# A helical minibinder against a lectin-like protein from Eupercaria

This site asks a binder to do two kinds of chemistry at once: cover a patch of aromatic and aliphatic side chains, and satisfy the arginines, polar residues and exposed backbone around it. The target was a lectin-like protein from Eupercaria, and the binder was a 67-residue minibinder with two helices.

Target sequence: MKTLTLLALSLAVALGMSPGKDEVPGPMVEDGPPAEGPVEEADPAPEDQQEIQTKGGHHCPGFSHDGRCYRFFRAPKTARNAEVFCQKLSAGGHLASITSQHLHREVMRLILRANGAPTHVWVGGLRYLTTGRFVWLDGSSWIYADWRPGKPRPTSNVDNCVELLANGKFNDLRCSETEAFICSHPE

Starting binder sequence: RYFKNFFKRFKEEFEQLKKEAKNPHLPPSEKEELKEMLEFLKAVLKAMKKREKEKEKRKKKEKKKKR

The predicted pose of the binder on its target:
Amino acid sequence: MKTLTLLALSLAVALGMSPGKDEVPGPMVEDGPPAEGPVEEADPAPEDQQEIQTKGGHHCPGFSHDGRCYRFFRAPKTARNAEVFCQKLSAGGHLASITSQHLHREVMRLILRANGAPTHVWVGGLRYLTTGRFVWLDGSSWIYADWRPGKPRPTSNVDNCVELLANGKFNDLRCSETEAFICSHPE
Amino acid sequence: RYFKNFFKRFKEEFEQLKKEAKNPHLPPSEKEELKEMLEFLKAVLKAMKKREKEKEKRKKKEKKKKR
């Protein structure tokens, strides 16, 4: 068991998904002090964004689907921290469930529109270790998926969270990775 | 009904992971991920519990108003 785990990590390195071991001579620049040089904090121009809400006082910054607002957030978080963020964002908020091809396409459009380019995002899928089954954190039925070829991994004790890859495919990976994410919440 | 079953299964998963976290033979990377999963499930269970309490308060309030 433990030997197989090491082989899996080594394979990930070979595929460019390095777990960090392969003594890449370029060490992680840990003490690269934050290059605090030109921290060009983007100007907050929130006032202009608020005026768009004149049409009825209701606004979903992303898109609405089936009574829920879907929103993209670029700042990377672990899957746990992203889920907590979504829950605090609005009552009933969660990492988004992708339950149909139509919703899947709308989420991909949101990512492209909000980010300017495709990127990976957390969604609300979670693998139960006891059964290996996937669930949506918002309690939606797991009735749709579009897995990357060869995924989900048949036997993984570590790849328990679900992302959309930049090409839109589902992929299971460590919940401790940090990524952009999609929230949904009731309107 | 679905929410209660979903909550129950989440709670069962949390308890099982706590047992597995006591295994002294876990490789370090699996131990770290298991710790993250425990914190994750704990956060989700907390939110589910809060939502249930809010729902019950709303039901009581609405029932009073209809009288």

All structures and binding outcomes here came from computation, and none from experiment.

At the start, binder helix 1 lay along the target's Tyr128, Leu129 and Thr130 and reached Leu137. Helix 2 ran past the target's Val158, Arg174 and Cys175, with binder Phe40 set among Ala79, Arg80, Glu83, Leu126, Leu137, Cys161 and Cys175. A script chose the substitutions, all of them in the binder. Each candidate was made from and compared with the parent, meaning the best design up to that point.

## The Leu126 to Thr130 stretch

E13D+Q16I was predicted to diminish binding. Binder Glu13 had hydrogen bonded to the target backbone at Leu129 and Thr130, and to the Thr130 side chain. The shorter Asp13 lost these bonds and kept only its contact with Tyr128, while Ile16 touched Thr130 as Gln16 had. The binder also shifted on the target. The lost hydrogen bonds were a plausible cost, but the pair did not show which substitution caused it. The starting design remained the parent.

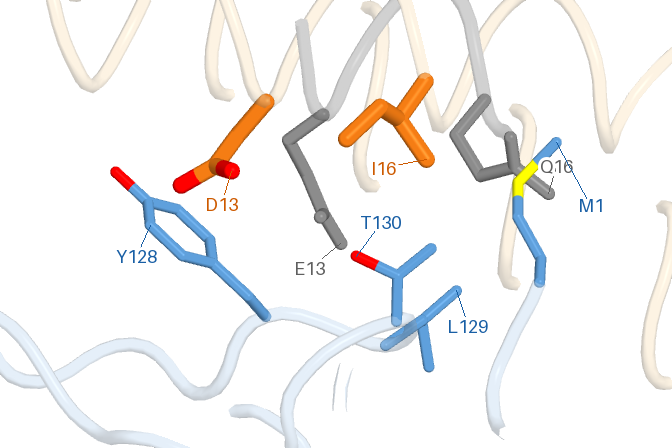
E13D+Q16I near target Tyr128, Leu129 and Thr130, with old side chains in gray, new ones in orange and target residues in blue. Throughout, dashed lines are the polar contacts of just the one model drawn; the text follows the consensus of the predictions, so the two can differ.

With L17Y, computed binding went up. Binder Leu17 had rested against the target's Leu129; Tyr17 kept that contact and added a hydrogen bond to Asn160. Tyrosine probably suited the spot because its ring can cover a nonpolar neighbor while its hydroxyl reaches a polar one. The binder settled differently, bringing its Gln16 onto Leu129 and giving its Glu33 a bond to the backbone of Ser176. This candidate became the parent.

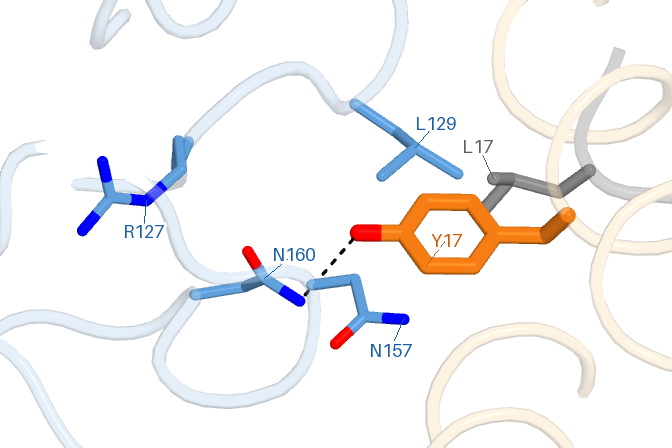
L17Y with target Arg127, Leu129, Asn157 and Asn160.

L41Q, in helix 2, was inferior by the score and was dropped. Both leucine and glutamine only grazed the target's Leu126, so direct contact explained little. The binder moved, however, and lost the Tyr17 bond to Asn160 and the Glu33 bond to the Ser176 backbone. Leu41 may have helped hold the helices in position, a job less suited to a polar amide.

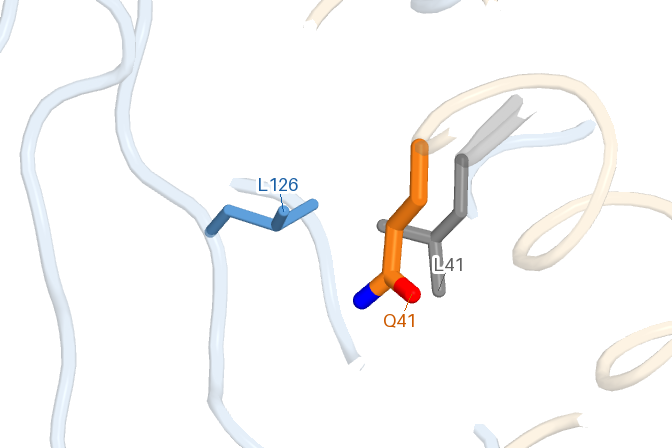
L41Q beside target Leu126.

## Around Val158 and Arg174

Y2K+E30D+K61N was predicted to boost binding. Binder Asp30 stayed against the target's Val158, as Glu30 had, and formed a new salt bridge with Arg174. Lys2 hydrogen bonded to the backbone of the target's Gly139, whereas Tyr2 had no lasting contact. Position 61 stayed clear of the target. Either new polar interaction could have helped, and all three substitutions were carried forward in the new parent.

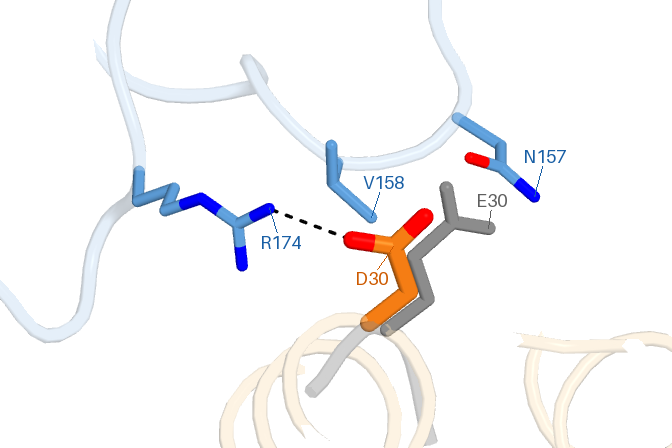
E30D with target Asn157, Val158 and Arg174.

The modelled interaction got much weaker with E20K+E33F, which was discarded. Binder Glu33 had lain against the target's Val158 and Arg174 and hydrogen bonded to the Cys175 and Ser176 backbone and the Ser176 side chain. Phe33 could make none of those bonds and lay against Asn157, Val158 and Asn160 instead. Lys20 still touched the target's Leu129 but reversed the charge there. Leaving backbone groups without their carboxylate partner was probably costly, though the lysine may have contributed.

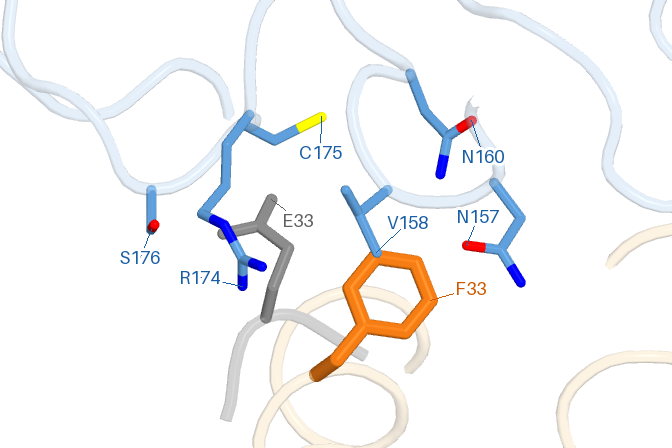
E33F among target Asn157, Val158, Asn160, Arg174, Cys175 and Ser176.

## Helix 1 along Leu129 and its neighbors

Y17E+E20K was predicted to be very harmful and was not kept. Binder Glu17 still touched the target's Leu129 but lost the tyrosine's packing and hydrogen bond with Asn160. Lys20 made only glancing contact with Leu129 and Asn157. Replacing a ring with a charge beside a leucine was a likely penalty. However, E20K had now appeared in two large predicted losses, so it was also suspect.

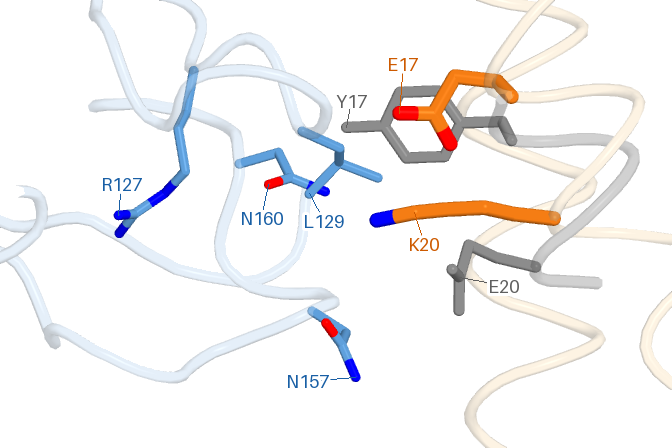
Y17E+E20K with target Arg127, Leu129, Asn157 and Asn160.

For F6L+E13Y, computed binding went down sharply, and the parent stood. Binder Tyr13 lay against the target's Tyr128 and Leu129 but gave up all of Glu13's hydrogen bonds to Leu129 and Thr130. Leu6 only brushed Leu137 and Gly139, where Phe6 had sat against Gly139. A ring seemed a poor replacement for a carboxylate that can accept bonds from the loop's backbone, although the smaller residue at position 6 may have shared the blame.

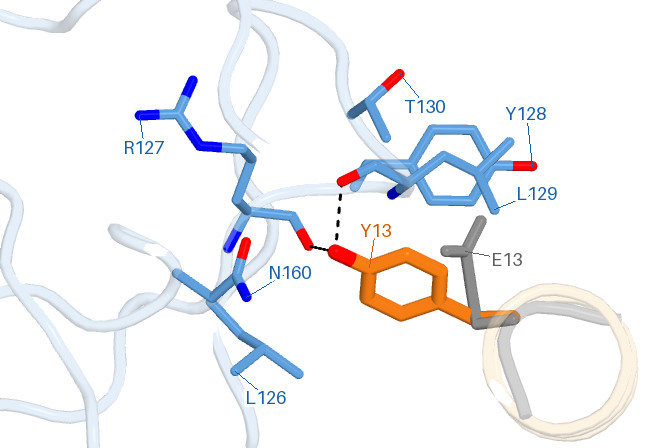
E13Y with target Leu126 through Thr130 and Asn160.

K2Y+E20Y left computed binding about level and was not adopted. Restoring binder Tyr2 removed the bond to the target's Gly139, while Tyr20 left Leu129 to pack against Asn157 and hydrogen bond with it. The loss and gain may have cancelled, or neither may have mattered much.

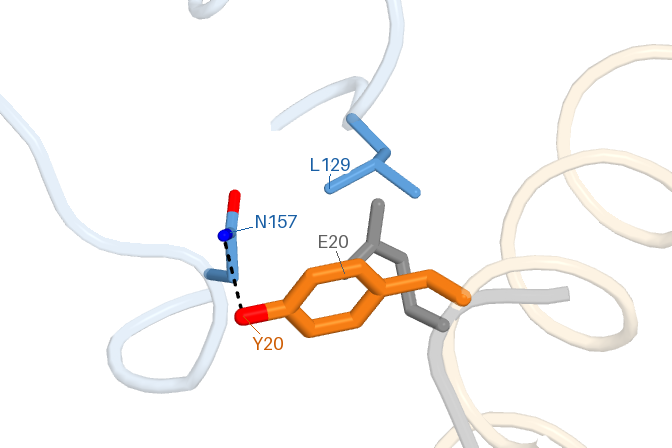
E20Y between target Leu129 and Asn157.

E13D alone was predicted to be harmless but brought no gain, so Glu13 stayed. This time binder Asp13 kept the hydrogen bonds to the target's Leu129 and Thr130. The bonds therefore seemed to matter more than the length of the acid. The earlier predicted loss with E13D+Q16I may have reflected Ile16 or the different parent.

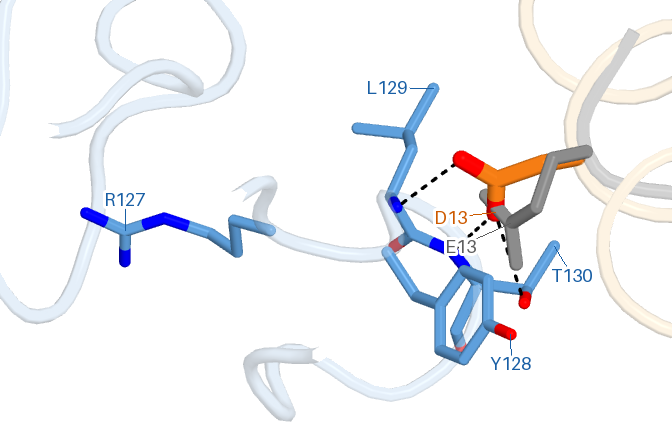
E13D with target Arg127, Tyr128, Leu129 and Thr130.

## The rim, from Arg174 to Gly139

S29R made no appreciable difference by the score and was set aside. Binder residue 29 bonded to the target's Arg174 through its backbone with either side chain. Arg29 added packing on Arg174 and a salt bridge with the target's Glu177, but it also put two positive charges close together, which may have offset the gain.

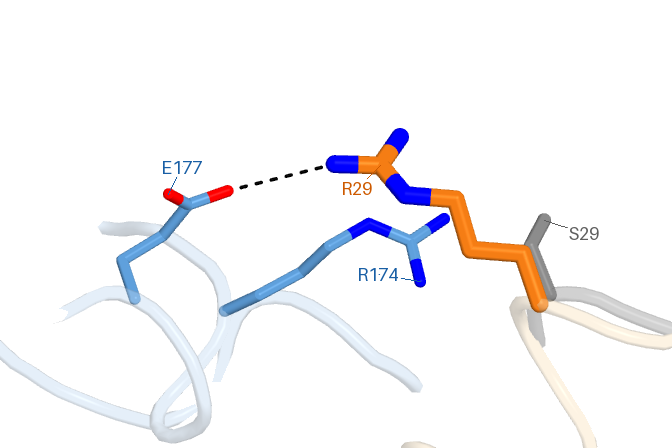
S29R beside target Arg174 and Glu177.

Y17W+E20N weakened the modelled interaction, leaving the parent in place. Binder Trp17 covered the target's Leu129 and Asn160 but lacked the hydrogen bond to Asn160. Asn20 touched Leu129 as Glu20 had, and the Lys2 bond to Gly139 disappeared. This suggested that aromatic bulk could not stand in for the tyrosine hydroxyl, though the loss of charge at position 20 was another possible cause.

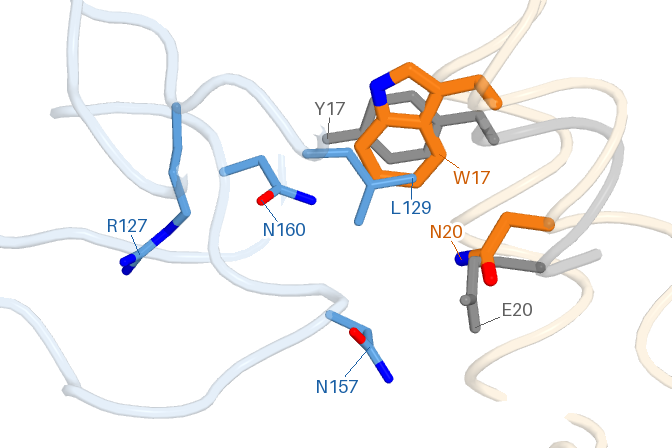
Y17W+E20N with target Arg127, Leu129, Asn157 and Asn160.

F6M+K65P was superior by the score and became the parent. Binder Met6 reached the target's Leu137 as well as Gly139, whereas Phe6 had been touching only Gly139. A long, flexible side chain may have fitted this surface better than a rigid ring or a shorter leucine. Position 65, in the binder's tail, made no lasting contact either way, but an indirect effect of proline could not be excluded. The predicted gain came despite loss of the Lys2 bond to Gly139.

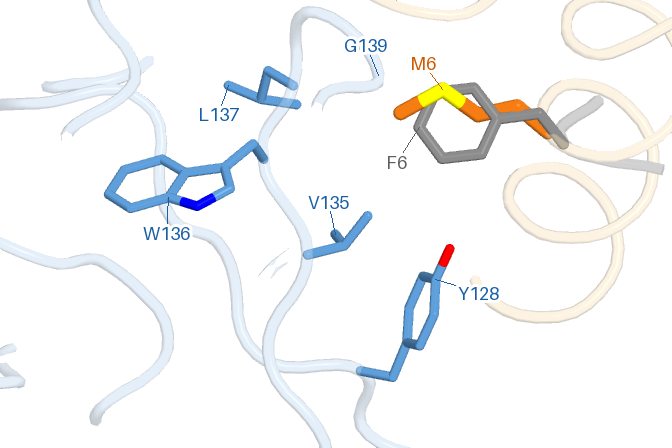
F6M with target Tyr128, Val135, Trp136, Leu137 and Gly139.

## The Arg80 side and the Tyr128 edge

S29R+E36D+A43I was predicted to be harmful and was dropped. Binder Glu36 had formed a salt bridge with the target's Arg80 and touched Ser176, but the shorter Asp36 hardly reached either. Arg29 sat near the like-charged Arg174, without its backbone bond or the earlier bridge to Glu177. Ile43 added contact with the target's Val84 while staying against Arg80. Weaker pairing with both arginines was a reasonable explanation, but no single substitution could be blamed.

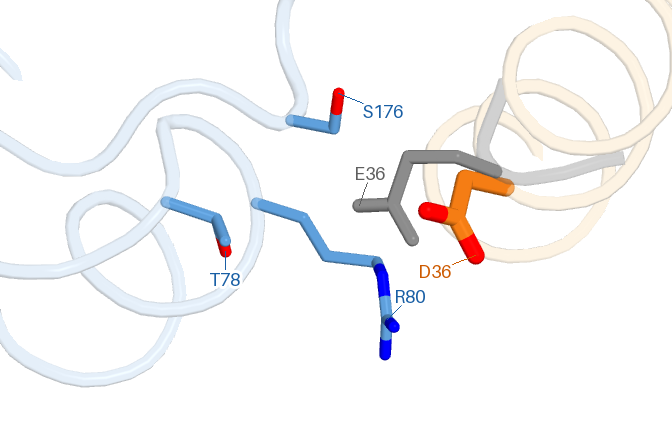
E36D with target Thr78, Arg80 and Ser176.

Computed binding hardly moved with R9H, and Arg9 was retained. Binder His9 lay against the target's Tyr128 just as the arginine had, suggesting that this contact did not need a long, charged side chain.

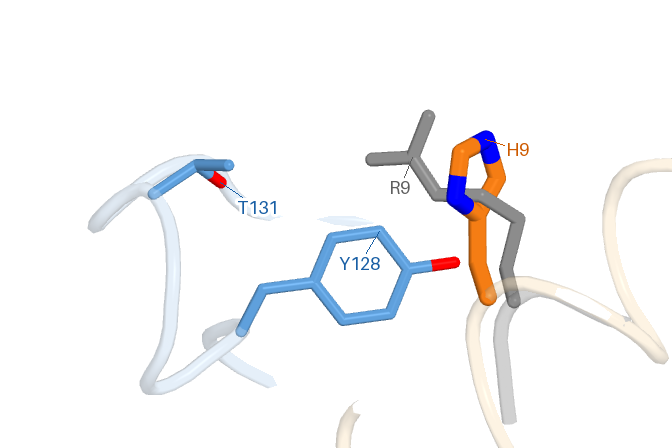
R9H beside target Tyr128 and Thr131.

E12A+R51E was predicted to be neutral and was not carried forward. Binder position 12 had no lasting contact before or after. Glu51 gave up Arg51's hydrogen bond to the target's His94 and only skimmed Gly92, so that outlying bond appeared to be dispensable.

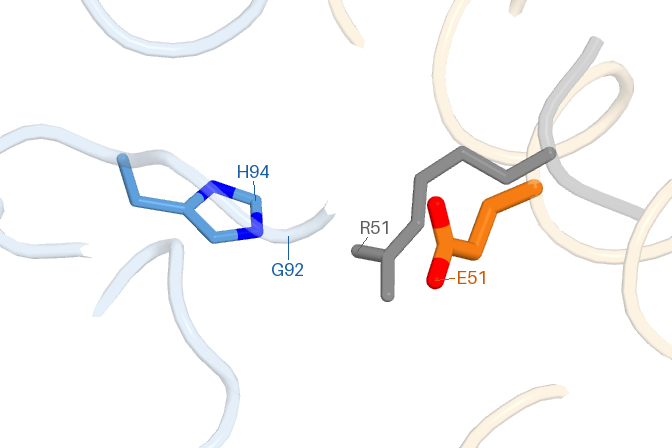
R51E near target Gly92 and His94.

## Helix 2 across Cys175 and Arg80

With R9A+Q16T+M37T, the modelled interaction got weaker, and the parent was kept. Binder Ala9 and Thr16 retained their predecessors' partners on the target, Tyr128 for the first and Leu129 and Thr130 for the second. Met37 had lain against the target's Asn160 and Cys175, but Thr37 fell almost out of reach of both. The binder's Ser29 also lost its backbone bond to Arg174. Shortening residue 37 was the likeliest cause, though threonine's modest helix propensity could have mattered at either position.

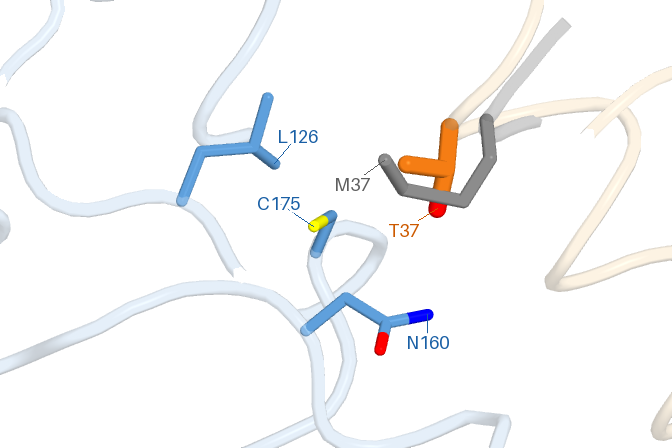
M37T with target Leu126, Asn160 and Cys175.

E39K produced essentially no change in computed binding, so Glu39 remained. Binder Lys39 still lay against the target's Arg80 despite their like charges. Glu39 had made no salt bridge there, which may explain why reversing the charge was tolerated.

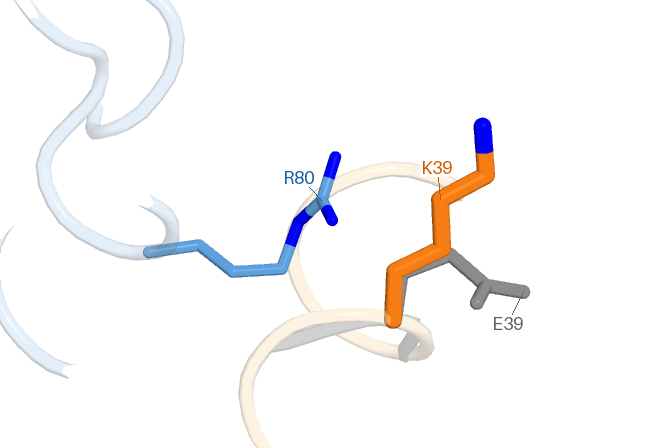
E39K beside target Arg80.

Y17V+E36D was inferior to the parent by the score and was discarded. Binder Val17 scarcely reached the target's Leu129 and could not bond to Asn160. Asp36 kept the salt bridge with Arg80 this time but lost contact with Ser176. Removal of the tyrosine offered the clearer explanation, although E36D was never tested alone.

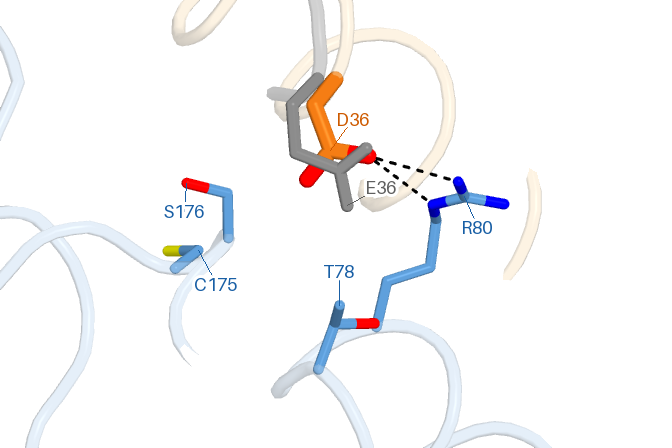
E36D with target Thr78, Arg80, Cys175 and Ser176.

## The resulting interface

The best design was the F6M+K65P candidate, which carried Y2K+F6M+L17Y+E30D+K61N+K65P relative to the start. It was predicted to bind far better than the starting design, and its interface was modelled with confidence.

Best binder sequence: RKFKNMFKRFKEEFEQYKKEAKNPHLPPSDKEELKEMLEFLKAVLKAMKKREKEKEKRKKNEKKPKR

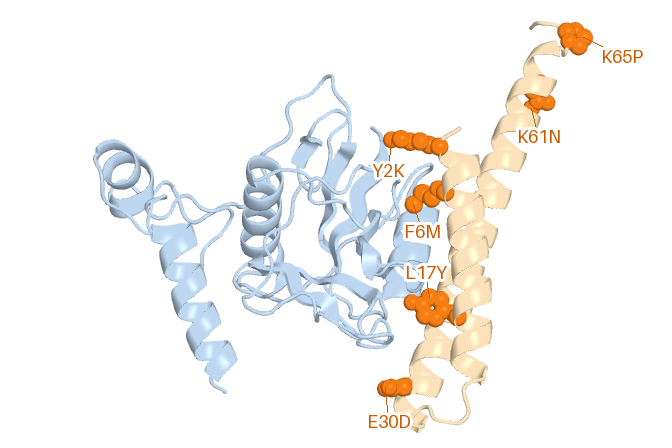
The whole complex, with the target in pale blue, the binder in pale orange and side chains that differ from the start as orange spheres.

## What the target wants from a binder

The predictions favored acids facing the target's exposed backbone: Glu or Asp at binder position 13 for Leu129 and Thr130, and Glu33 for Cys175 and Ser176. They also favored Tyr17, which combined packing on Leu129 with a hydrogen bond to Asn160 and was the only substitution shown to help on its own. Binder Asp30 and Glu36 paired with the target's Arg174 and Arg80, though neither was varied alone.

For nonpolar coverage, the predictions favored Met6 against Leu137 and Gly139, Met37 against Asn160 and Cys175, and Leu41 just behind the interface. Binder Phe10 and Phe40 covered the hydrophobic center around Leu126 but were never substituted. Binder positions 9, 12, 29, 39 and 51 tolerated at least one change.

The predictions argued against a polar residue at position 41. On evidence from combined substitutions, they also argued against aromatic rings in place of the acids at 13 and 33, lysine at 20, shorter side chains at 36 and 37, and replacing Tyr17 with a residue that cannot bridge Leu129 and Asn160.